Substitutions in an antibody Fv modelled against a Nonomuraea SEC-C motif-containing protein

An arginine on a β-strand marked the centre of the site on the target, a SEC-C motif-containing protein from Nonomuraea, and the starting antibody Fv met it with a cluster of acidic side chains. Every structure described here, and every gain, loss or absence of change in binding, was estimated by computation rather than measured.

Target sequence: MQEWEPYVQYGMLRVRETSCCGEYEWCCEGGLYFVLRHNGEGYEATPRRRYADARPVWEALIRTHRHTFSR

Starting Fv: VH: QVQLVQSGAEVKKPGSSVKVSCKASGGSFTSSGIQFSWVRQAPGQGLEWMGGIYILLGTTNYAQKFQGRVTITADESTSTAYMELSSLRSEDTAVYYCARHDQLYDTQVWGQGTTVTVSS VL: DIQMTQSPSSVSTSVGDRVTITCRASQDISDELAWYQQKPGKAPKLLIYDADSLQSGVPSRFSGSGSGTDFTLTISTLQPEDFATYYCQQEYSIPPTFGGGTKVDIK

Computed backbone of the complex, before any changes:
């Protein structure tokens, strides 16, 4: 189960990739990586980790994030 | 083809305030990867970052040197970012630039600069 | 704040020369460093982001390298339009500070 926490900015936020519908964003801040999402009330983030530890979380989220419409 | 057009040059007295506008056209103003920053350059000097705004997040950040004197805002309906600097001093004489960063596509667009002269 | 120490402060050089500019951060900034070119009376122009990624439309004679604290901008074969002032900027933490600049002048 992936944990999400309210996003709190600590450094310069770098948005590196976005999911197909924009629900998830792959971010870097202060050399650490995480996934950002909007939950309808505000922004949430996965724990900040080094690239190798964070990247599988992103890949799992975008793999399961699929739409059955033409776009 | 995003363009940024800044408001015109200003001459100000010490102790007053200035508000510089930066109007964006030709691109998204509120996408998650979009941020605006303000950078100034005193005559013959280097670049100095003052602060920035992450439009969609609604968060602002300021360099400590300007904390309490600078306010950065945005008006989504007019696609315009603003920077207001208060309690002006002669050392605030500079060219003030706005810049739009599109982090998703790794592009930047800069305004033409606004000259602010503070003299008594 | 992270201090960015840029050297040299100026260089006199000729068209066709190789120019190397260095930037040192007061702490580890990973690869989160940008290089800018600025000509008199003009806004800065982004050349390199993430230490070594060339911005679209920037000539391949420009390259960047480094990580951690020591970074280099190289112009392999200087062209007449490359006479300008160059700045590094760290984007690791707020405030994203600039180096003091390097003026590249004709010899």
């Amino acid at each position: 189960m992936q944990e999400w926490e309210p996003y709190v900015q600590y450094g310069m936020l770098r948005v590196r990739e976005t999911s197909c519908c924009g629900e998830y964003e792959w971010c870097c801040e202060g050399g650490l990586y995480f996934v950002l999402r909007h939950n309808g009330e505000g922004y949430e983030a996965t724990p900040r980790r080094r690239y190798a530890d964070a990247r599988p979380v992103w890949e799992a989220l975008i793999r399961t994030h699929r739409h059955t419409f033409s776009r | 083809q995003v363009q940024l057009v800044q408001s015109g040059a200003e001459v100000k007295k010490p102790g007053s305030s200035v508000k510089v506008s930066c109007k964006a056209s030709g691109g998204s103003f509120t996408s998650s990867g979009i941020q605006f920053s303000w950078v100034r350059q005193a005559p013959g000097q280097g670049l100095e970052w003052m602060g920035g705004i992450y439009i969609l997040l609604g968060t602002t950040n300021y360099a400590q040197k300007f904390q309490g004197r600078v306010t950065i805002t945005a008006d989504e309906s007019t696609s315009t970012a603003y920077m207001e600097l208060s309690s002006l001093r002669s050392e605030d004489t500079a060219v003030y630039y706005c810049a739009r960063h599109d982090q998703l596509y790794d592009t930047q667009v800069w305004g033409q600069g606004t000259t602010v002269t503070v003299s008594s | 704040d992270i201090q960015m120490t840029q050297s040299p402060s100026s260089v006199s050089t000729s068209v066709g020369d190789r120019v190397t500019i260095t930037c040192r951060a007061s702490q580890d900034i990973s690869d989160e460093l940008a290089w800018y070119q600025q000509k008199p009376g003009k806004a800065p122009k982004l050349l390199i982001y993430d230490a070594d990624s060339l911005q679209s439309g920037v000539p391949s004679r420009f390259s960047g390298s480094g990580s951690g604290t020591d970074f280099t901008l190289t112009i392999s074969t200087l062209q007449p339009e490359d006479f300008a002032t160059y700045y590094c900027q760290q984007e690791y933490s707020i405030p994203p500070t600039f180096g003091g600049g390097t003026k590249v002048d004709i010899k």

Residues were numbered sequentially along each chain, not by an antibody scheme. Those of the Fv are marked heavy-chain or light-chain, and all others belong to the target. The central arginine, R14, began a strand running to T18 and followed a loop containing Q9, G11, M12 and L13. Nearby were the loop residues G30 and G31 and the strand residues E25 and Y43. Each candidate was built on and compared with the template, the best design up to that point, initially the starting Fv.

Swapping in light-chain Y92F left the Fv predicted to bind about as well as the template. The CDR-L3 tyrosine had rested against G30 and hydrogen-bonded to its backbone. Phenylalanine gave up that bond but lay across G30 and G31, suggesting that the hydroxyl was dispensable while a ring covered these glycines. The template was unchanged.

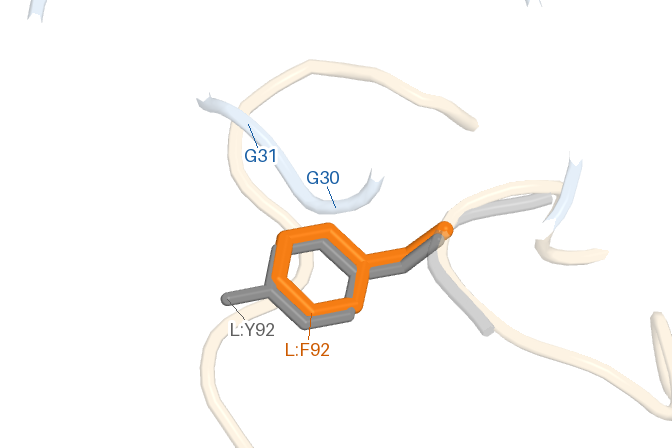
Light-chain Y92F is shown beside target G30 and G31, with the old side chain gray, the new one orange and target residues blue. Throughout, dashed lines are the polar contacts of just the one model drawn; the description keeps to bonds found in a majority of the models.

Heavy-chain S32D probably made no real difference to predicted binding. The CDR-H1 serine had hydrogen-bonded to E25, whereas aspartate bonded to T18 and brought its negative charge close to E25. Heavy-chain L57 also gained contact with L13. The new contacts may have offset the repulsion, and serine was retained.

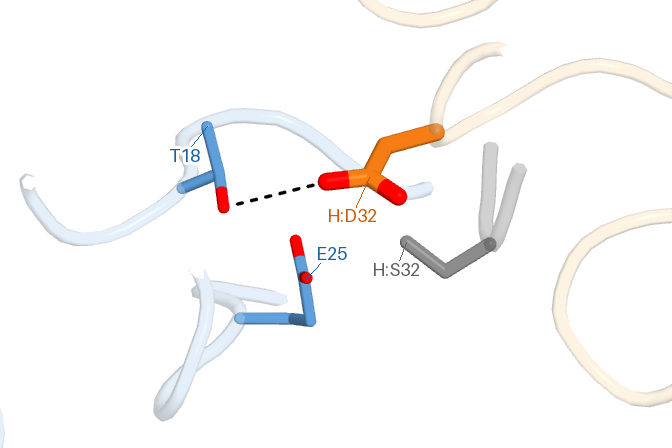
Heavy-chain S32D is shown with target T18 and E25.

Relative to the template, light-chain I94H was predicted to bind worse. The CDR-L3 isoleucine had packed against G11 and M12. The variant could not be positioned reliably, so its contacts were unknown, although a polar ring might suit that nonpolar surface poorly. It was discarded.

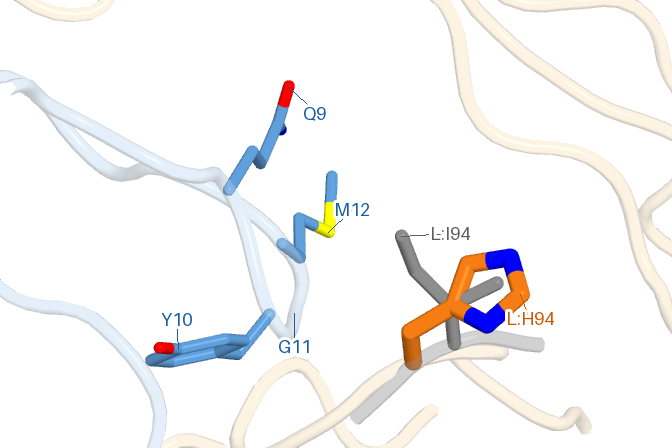
Light-chain I94H is shown near target Q9, Y10, G11 and M12.

Introducing light-chain S93Q/I94Q gave a weaker predicted binder. In CDR-L3, the serine had only grazed G11 and M12, while the isoleucine sat against them. No dependable arrangement emerged for the glutamines. Loss of hydrophobic contact was a plausible cause, but the substitutions could not be judged separately, and neither was kept.

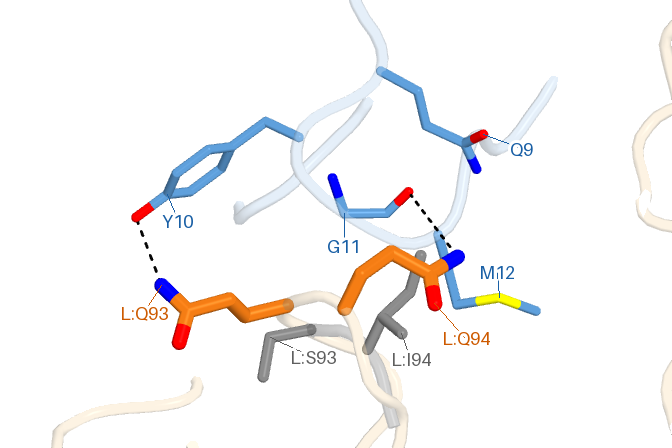
Light-chain S93Q/I94Q is shown near target Q9, Y10, G11 and M12.

Light-chain Y92P probably impaired binding, with a large predicted loss. The tyrosine had supplied packing and a hydrogen bond at G30, and the proline variant yielded no trustworthy model of the complex. Proline lacks an aromatic ring and restricts the backbone, either of which could have disturbed CDR-L3. It was rejected.

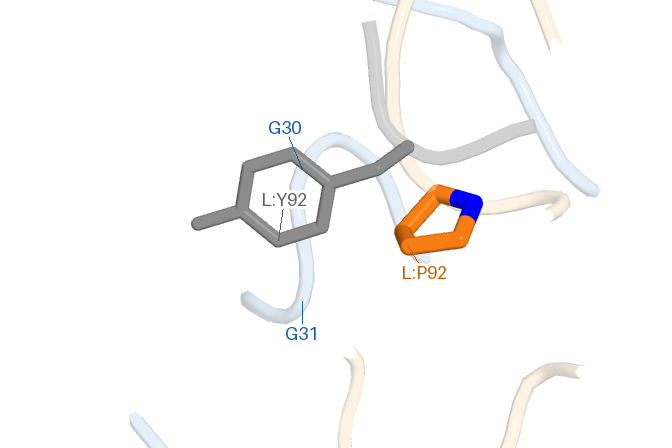
Light-chain Y92P is shown with target G30 and G31.

Compared with the template, heavy-chain Q103L was expected to bind far worse. This CDR-H3 glutamine had hydrogen-bonded to the backbone of L13 and V15 and lain against R14 and V15. The placement of leucine was uncertain. Its side chain cannot make those bonds and may have offered too little in exchange, so the template stood.

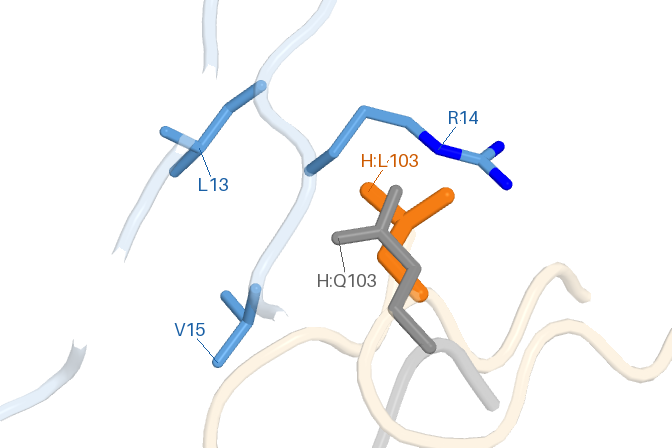
Heavy-chain Q103L is shown with target L13, R14 and V15.

With light-chain I94L swapped in, the Fv was predicted to bind much like the template. Leucine covered G11 and M12 as isoleucine had, and heavy-chain Q35 gained a hydrogen bond to the L13 backbone. The position apparently tolerated different branching in a hydrophobic side chain of the same size. Isoleucine was retained.

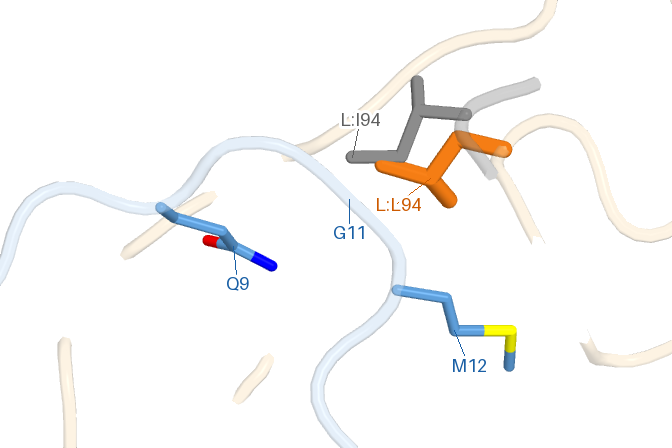
Light-chain I94L is shown with target Q9, G11 and M12.

Heavy-chain Q103F probably improved predicted binding. The glutamine's bonds to L13 and V15 disappeared, but phenylalanine lay against R14 and its backbone hydrogen-bonded to R16. Heavy-chain L104 gained a main-chain bond with V15, heavy-chain L57 reached L13, and light-chain E32 packed against R14, while heavy-chain Y54 lost contact with Q9. Since leucine had fared badly here, hydrophobicity alone was an unlikely explanation. A flat aromatic ring, which can interact favorably with arginine, may have suited R14 and helped seat CDR-H3 along the strand. This candidate became the template.

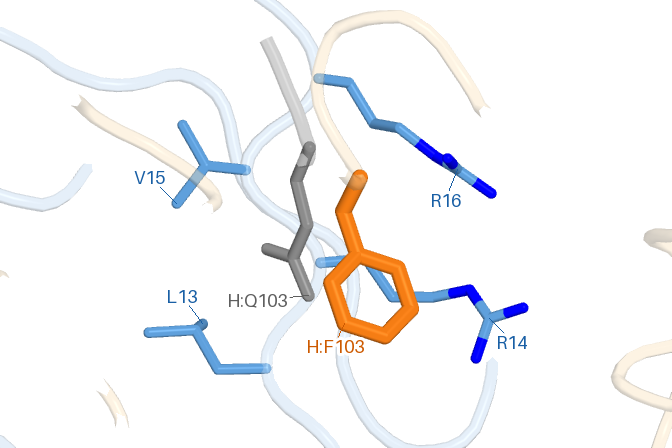
Heavy-chain Q103F is shown with target L13, R14, V15 and R16.

Relative to this template, heavy-chain S32G with light-chain Y92G/S93Y was predicted to bind worse. The heavy-chain glycine lost the serine's bond to E25 and only brushed V15. In the light chain, glycine left G30 largely uncovered, while the new tyrosine at position 93 settled against Y10, which serine had scarcely reached. That gain seemingly did not repay the losses, and the set was dropped.

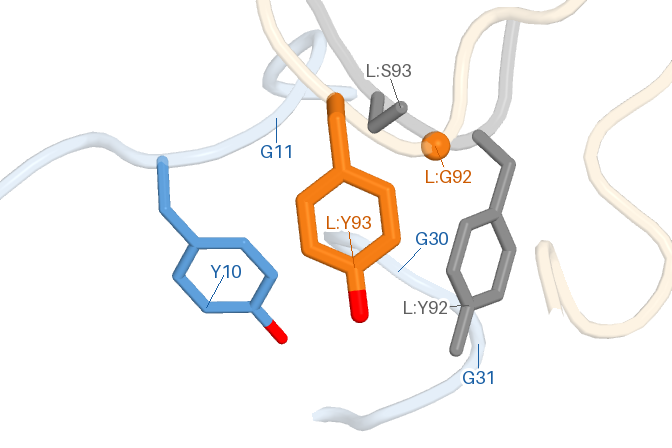
Light-chain Y92G/S93Y is shown with target Y10, G11, G30 and G31.

Swapping in heavy-chain L104I/Q108N with light-chain E91F produced a stronger predicted binder. In CDR-H3, isoleucine kept the leucine's packing on V15 and R16 and touched T18 instead of E17, although the main-chain bond to V15 was absent from this model. Heavy-chain position 108 made no lasting target contact before or after. In CDR-L3, phenylalanine kept the glutamate's contact with M12 but surrendered its salt bridge to R14. Elsewhere, heavy-chain Q35 bonded to the L13 backbone, while heavy-chain L57 left L13 and light-chain I94 left Q9. A ring may have been a better neighbor for methionine than a carboxylate, but no substitution was isolated, and all three entered the template together.

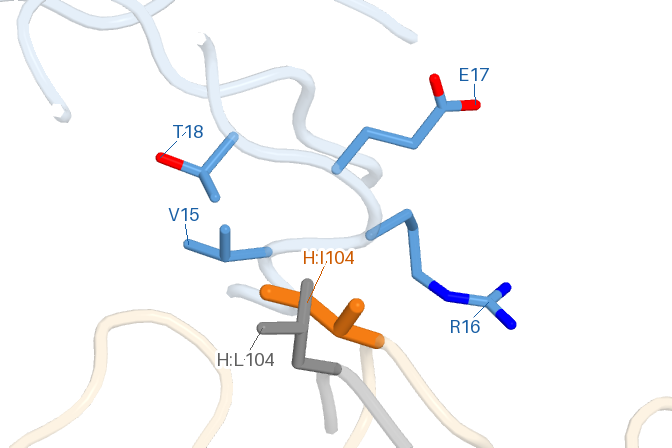
Heavy-chain L104I is shown with target V15, R16, E17 and T18.

Heavy-chain S32T/F103L with light-chain F91L probably impaired binding, and the predicted drop was large. Threonine traded the serine's bond to E25 for packing on V15 and E25. Heavy-chain L103 still touched R14 but lost the phenylalanine's M12 contact and backbone bond to R16, while light-chain L91 stayed against M12. R16 also lost its contact with heavy-chain I104 and its salt bridge with heavy-chain D106, although CDR-H2 gained contacts with Y7, Q9 and Y43. The result echoed the earlier leucine at heavy-chain position 103 without proving it responsible. None of the substitutions was kept.

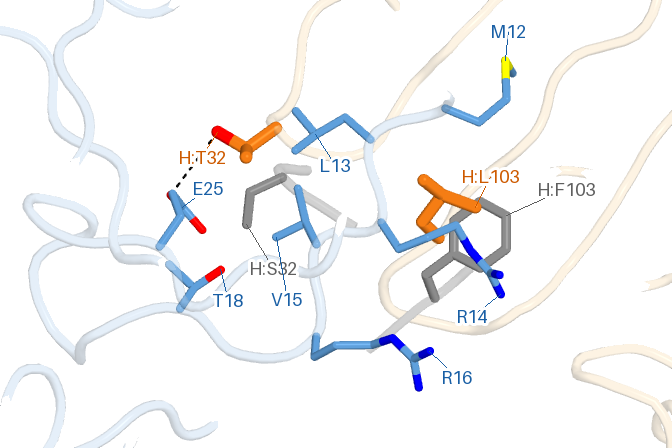
Heavy-chain S32T/F103L is shown with target M12, L13, R14, V15, R16, T18 and E25.

Against the template, heavy-chain N61Q with light-chain Y92I was expected to bind worse. In CDR-H2, glutamine reached further than asparagine, packing on Q9 and bonding to the G11 backbone, and neighboring residues gained contacts with Q9 and L13. Isoleucine still touched G30 but lacked the tyrosine's G31 contact and hydrogen bonds to the M12 and G30 backbone. Light-chain E32 also ceased to pack against R14. The light-chain losses may have outweighed the heavy-chain gains, and the pair was set aside.

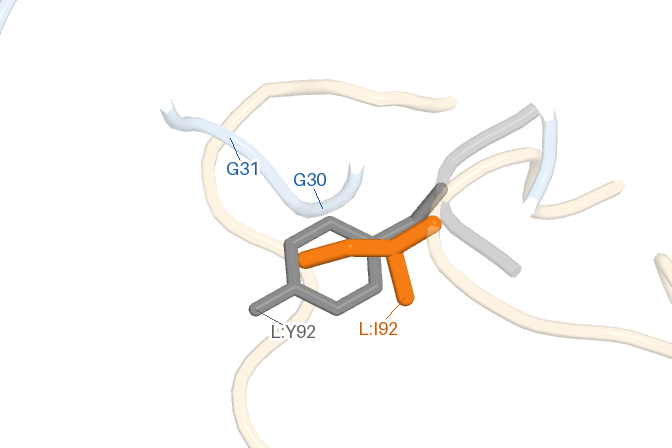
Light-chain Y92I is shown with target G30 and G31.

Introducing heavy-chain L57P with light-chain D50S/I94V left a much weaker predicted binder. The CDR-H2 proline kept the leucine's contact with Y43 and added L13, while the shorter valine held M12 but not G11. In CDR-L2, serine abolished the aspartate's salt bridges to R14 and R16. Heavy-chain Y54 replaced heavy-chain Q35 in bonding to the L13 backbone but left V15, and heavy-chain F103 left M12. Losing the charge pairing was the likeliest cause, though it was not tested alone. The template was unchanged.

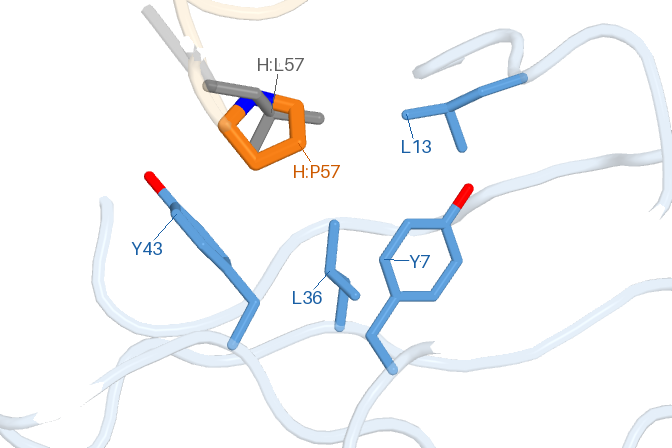
Heavy-chain L57P is shown with target Y7, L13, L36 and Y43.

Heavy-chain Y54T/F103M with light-chain I94T probably impaired predicted binding severely. The CDR-H2 tyrosine had covered L13 and V15, and the light-chain isoleucine G11 and M12, but each threonine hardly reached the target. Methionine preserved the phenylalanine's R14 contact and backbone bond to R16 but missed M12. Light-chain E32 no longer packed against R14, and the CDR-H2 leucines gained contacts with Y7 and Y43. Thinner hydrophobic coverage from G11 to V15 could explain the result, and the candidate was discarded.

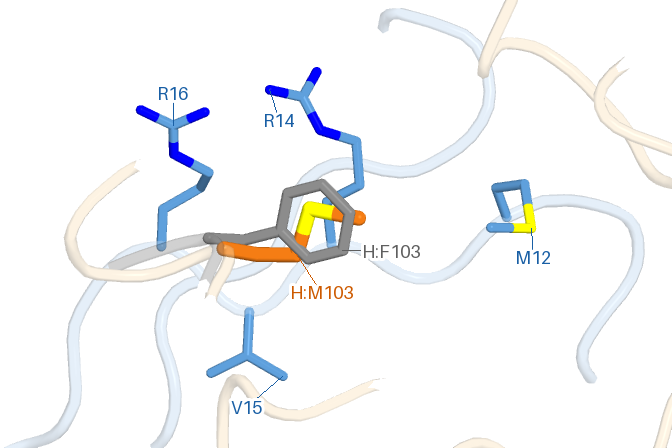
Heavy-chain F103M is shown with target M12, R14, V15 and R16.

Relative to the template, heavy-chain Q35H with light-chain E32I was predicted to bind better. In CDR-H1, histidine exchanged the glutamine's bond to the L13 backbone for packing against M12. In CDR-L1, isoleucine stayed against R14 but gave up the glutamate's salt bridge to it and hydrogen bond to the G31 backbone. Heavy-chain L56 gained packing and a backbone bond with Y43, and heavy-chain L57 reached Y7. With light-chain D50 still supplying a countercharge, R14 may have been better served by a nonpolar neighbor, although the individual effects were unresolved. Both substitutions were carried forward.

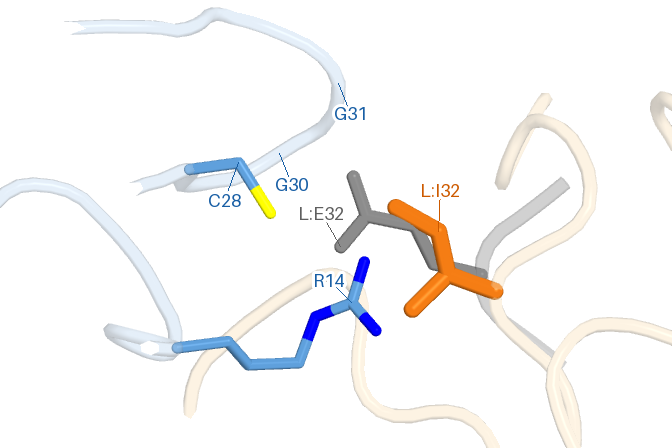
Light-chain E32I is shown with target R14, C28, G30 and G31.

That candidate was the best overall and was predicted to bind far better than the starting Fv, with a confidently modelled interface. It carried heavy-chain Q35H/Q103F/L104I/Q108N and light-chain E32I/E91F.

Final Fv: VH: QVQLVQSGAEVKKPGSSVKVSCKASGGSFTSSGIHFSWVRQAPGQGLEWMGGIYILLGTTNYAQKFQGRVTITADESTSTAYMELSSLRSEDTAVYYCARHDFIYDTNVWGQGTTVTVSS VL: DIQMTQSPSSVSTSVGDRVTITCRASQDISDILAWYQQKPGKAPKLLIYDADSLQSGVPSRFSGSGSGTDFTLTISTLQPEDFATYYCQQFYSIPPTFGGGTKVDIK

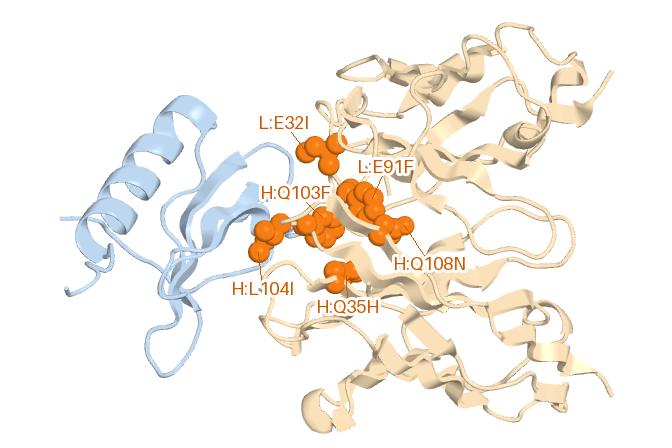
The whole final complex is shown with the target pale blue, the Fv pale orange and the side chains that differ from the start as orange spheres.

Taken together, the predictions favored an aromatic ring against R14 at heavy-chain position 103, the only gain traced to a single substitution. They favored keeping acidic partners for the arginines, light-chain D50 for R14 and R16 and heavy-chain D106 for R16, whereas the glutamates at light-chain positions 32 and 91 could give way to nonpolar residues within combined changes. M12 was best enclosed by heavy-chain H35 and F103, light-chain F91, and isoleucine or leucine at light-chain position 94. The G30 loop suited tyrosine or phenylalanine at light-chain position 92. In the heavy chain, Y54 and I104 covered L13 to R16, L56 and L57 met Y43, and the small polar S32 and N61 bonded to E25 and Q9. The predictions argued against leucine at heavy-chain position 103, proline at light-chain position 92 and histidine at light-chain position 94. Less directly, from combined substitutions, they also disfavored removing light-chain D50, shrinking heavy-chain Y54, losing the ring at light-chain position 92, or placing small or polar side chains at light-chain position 94.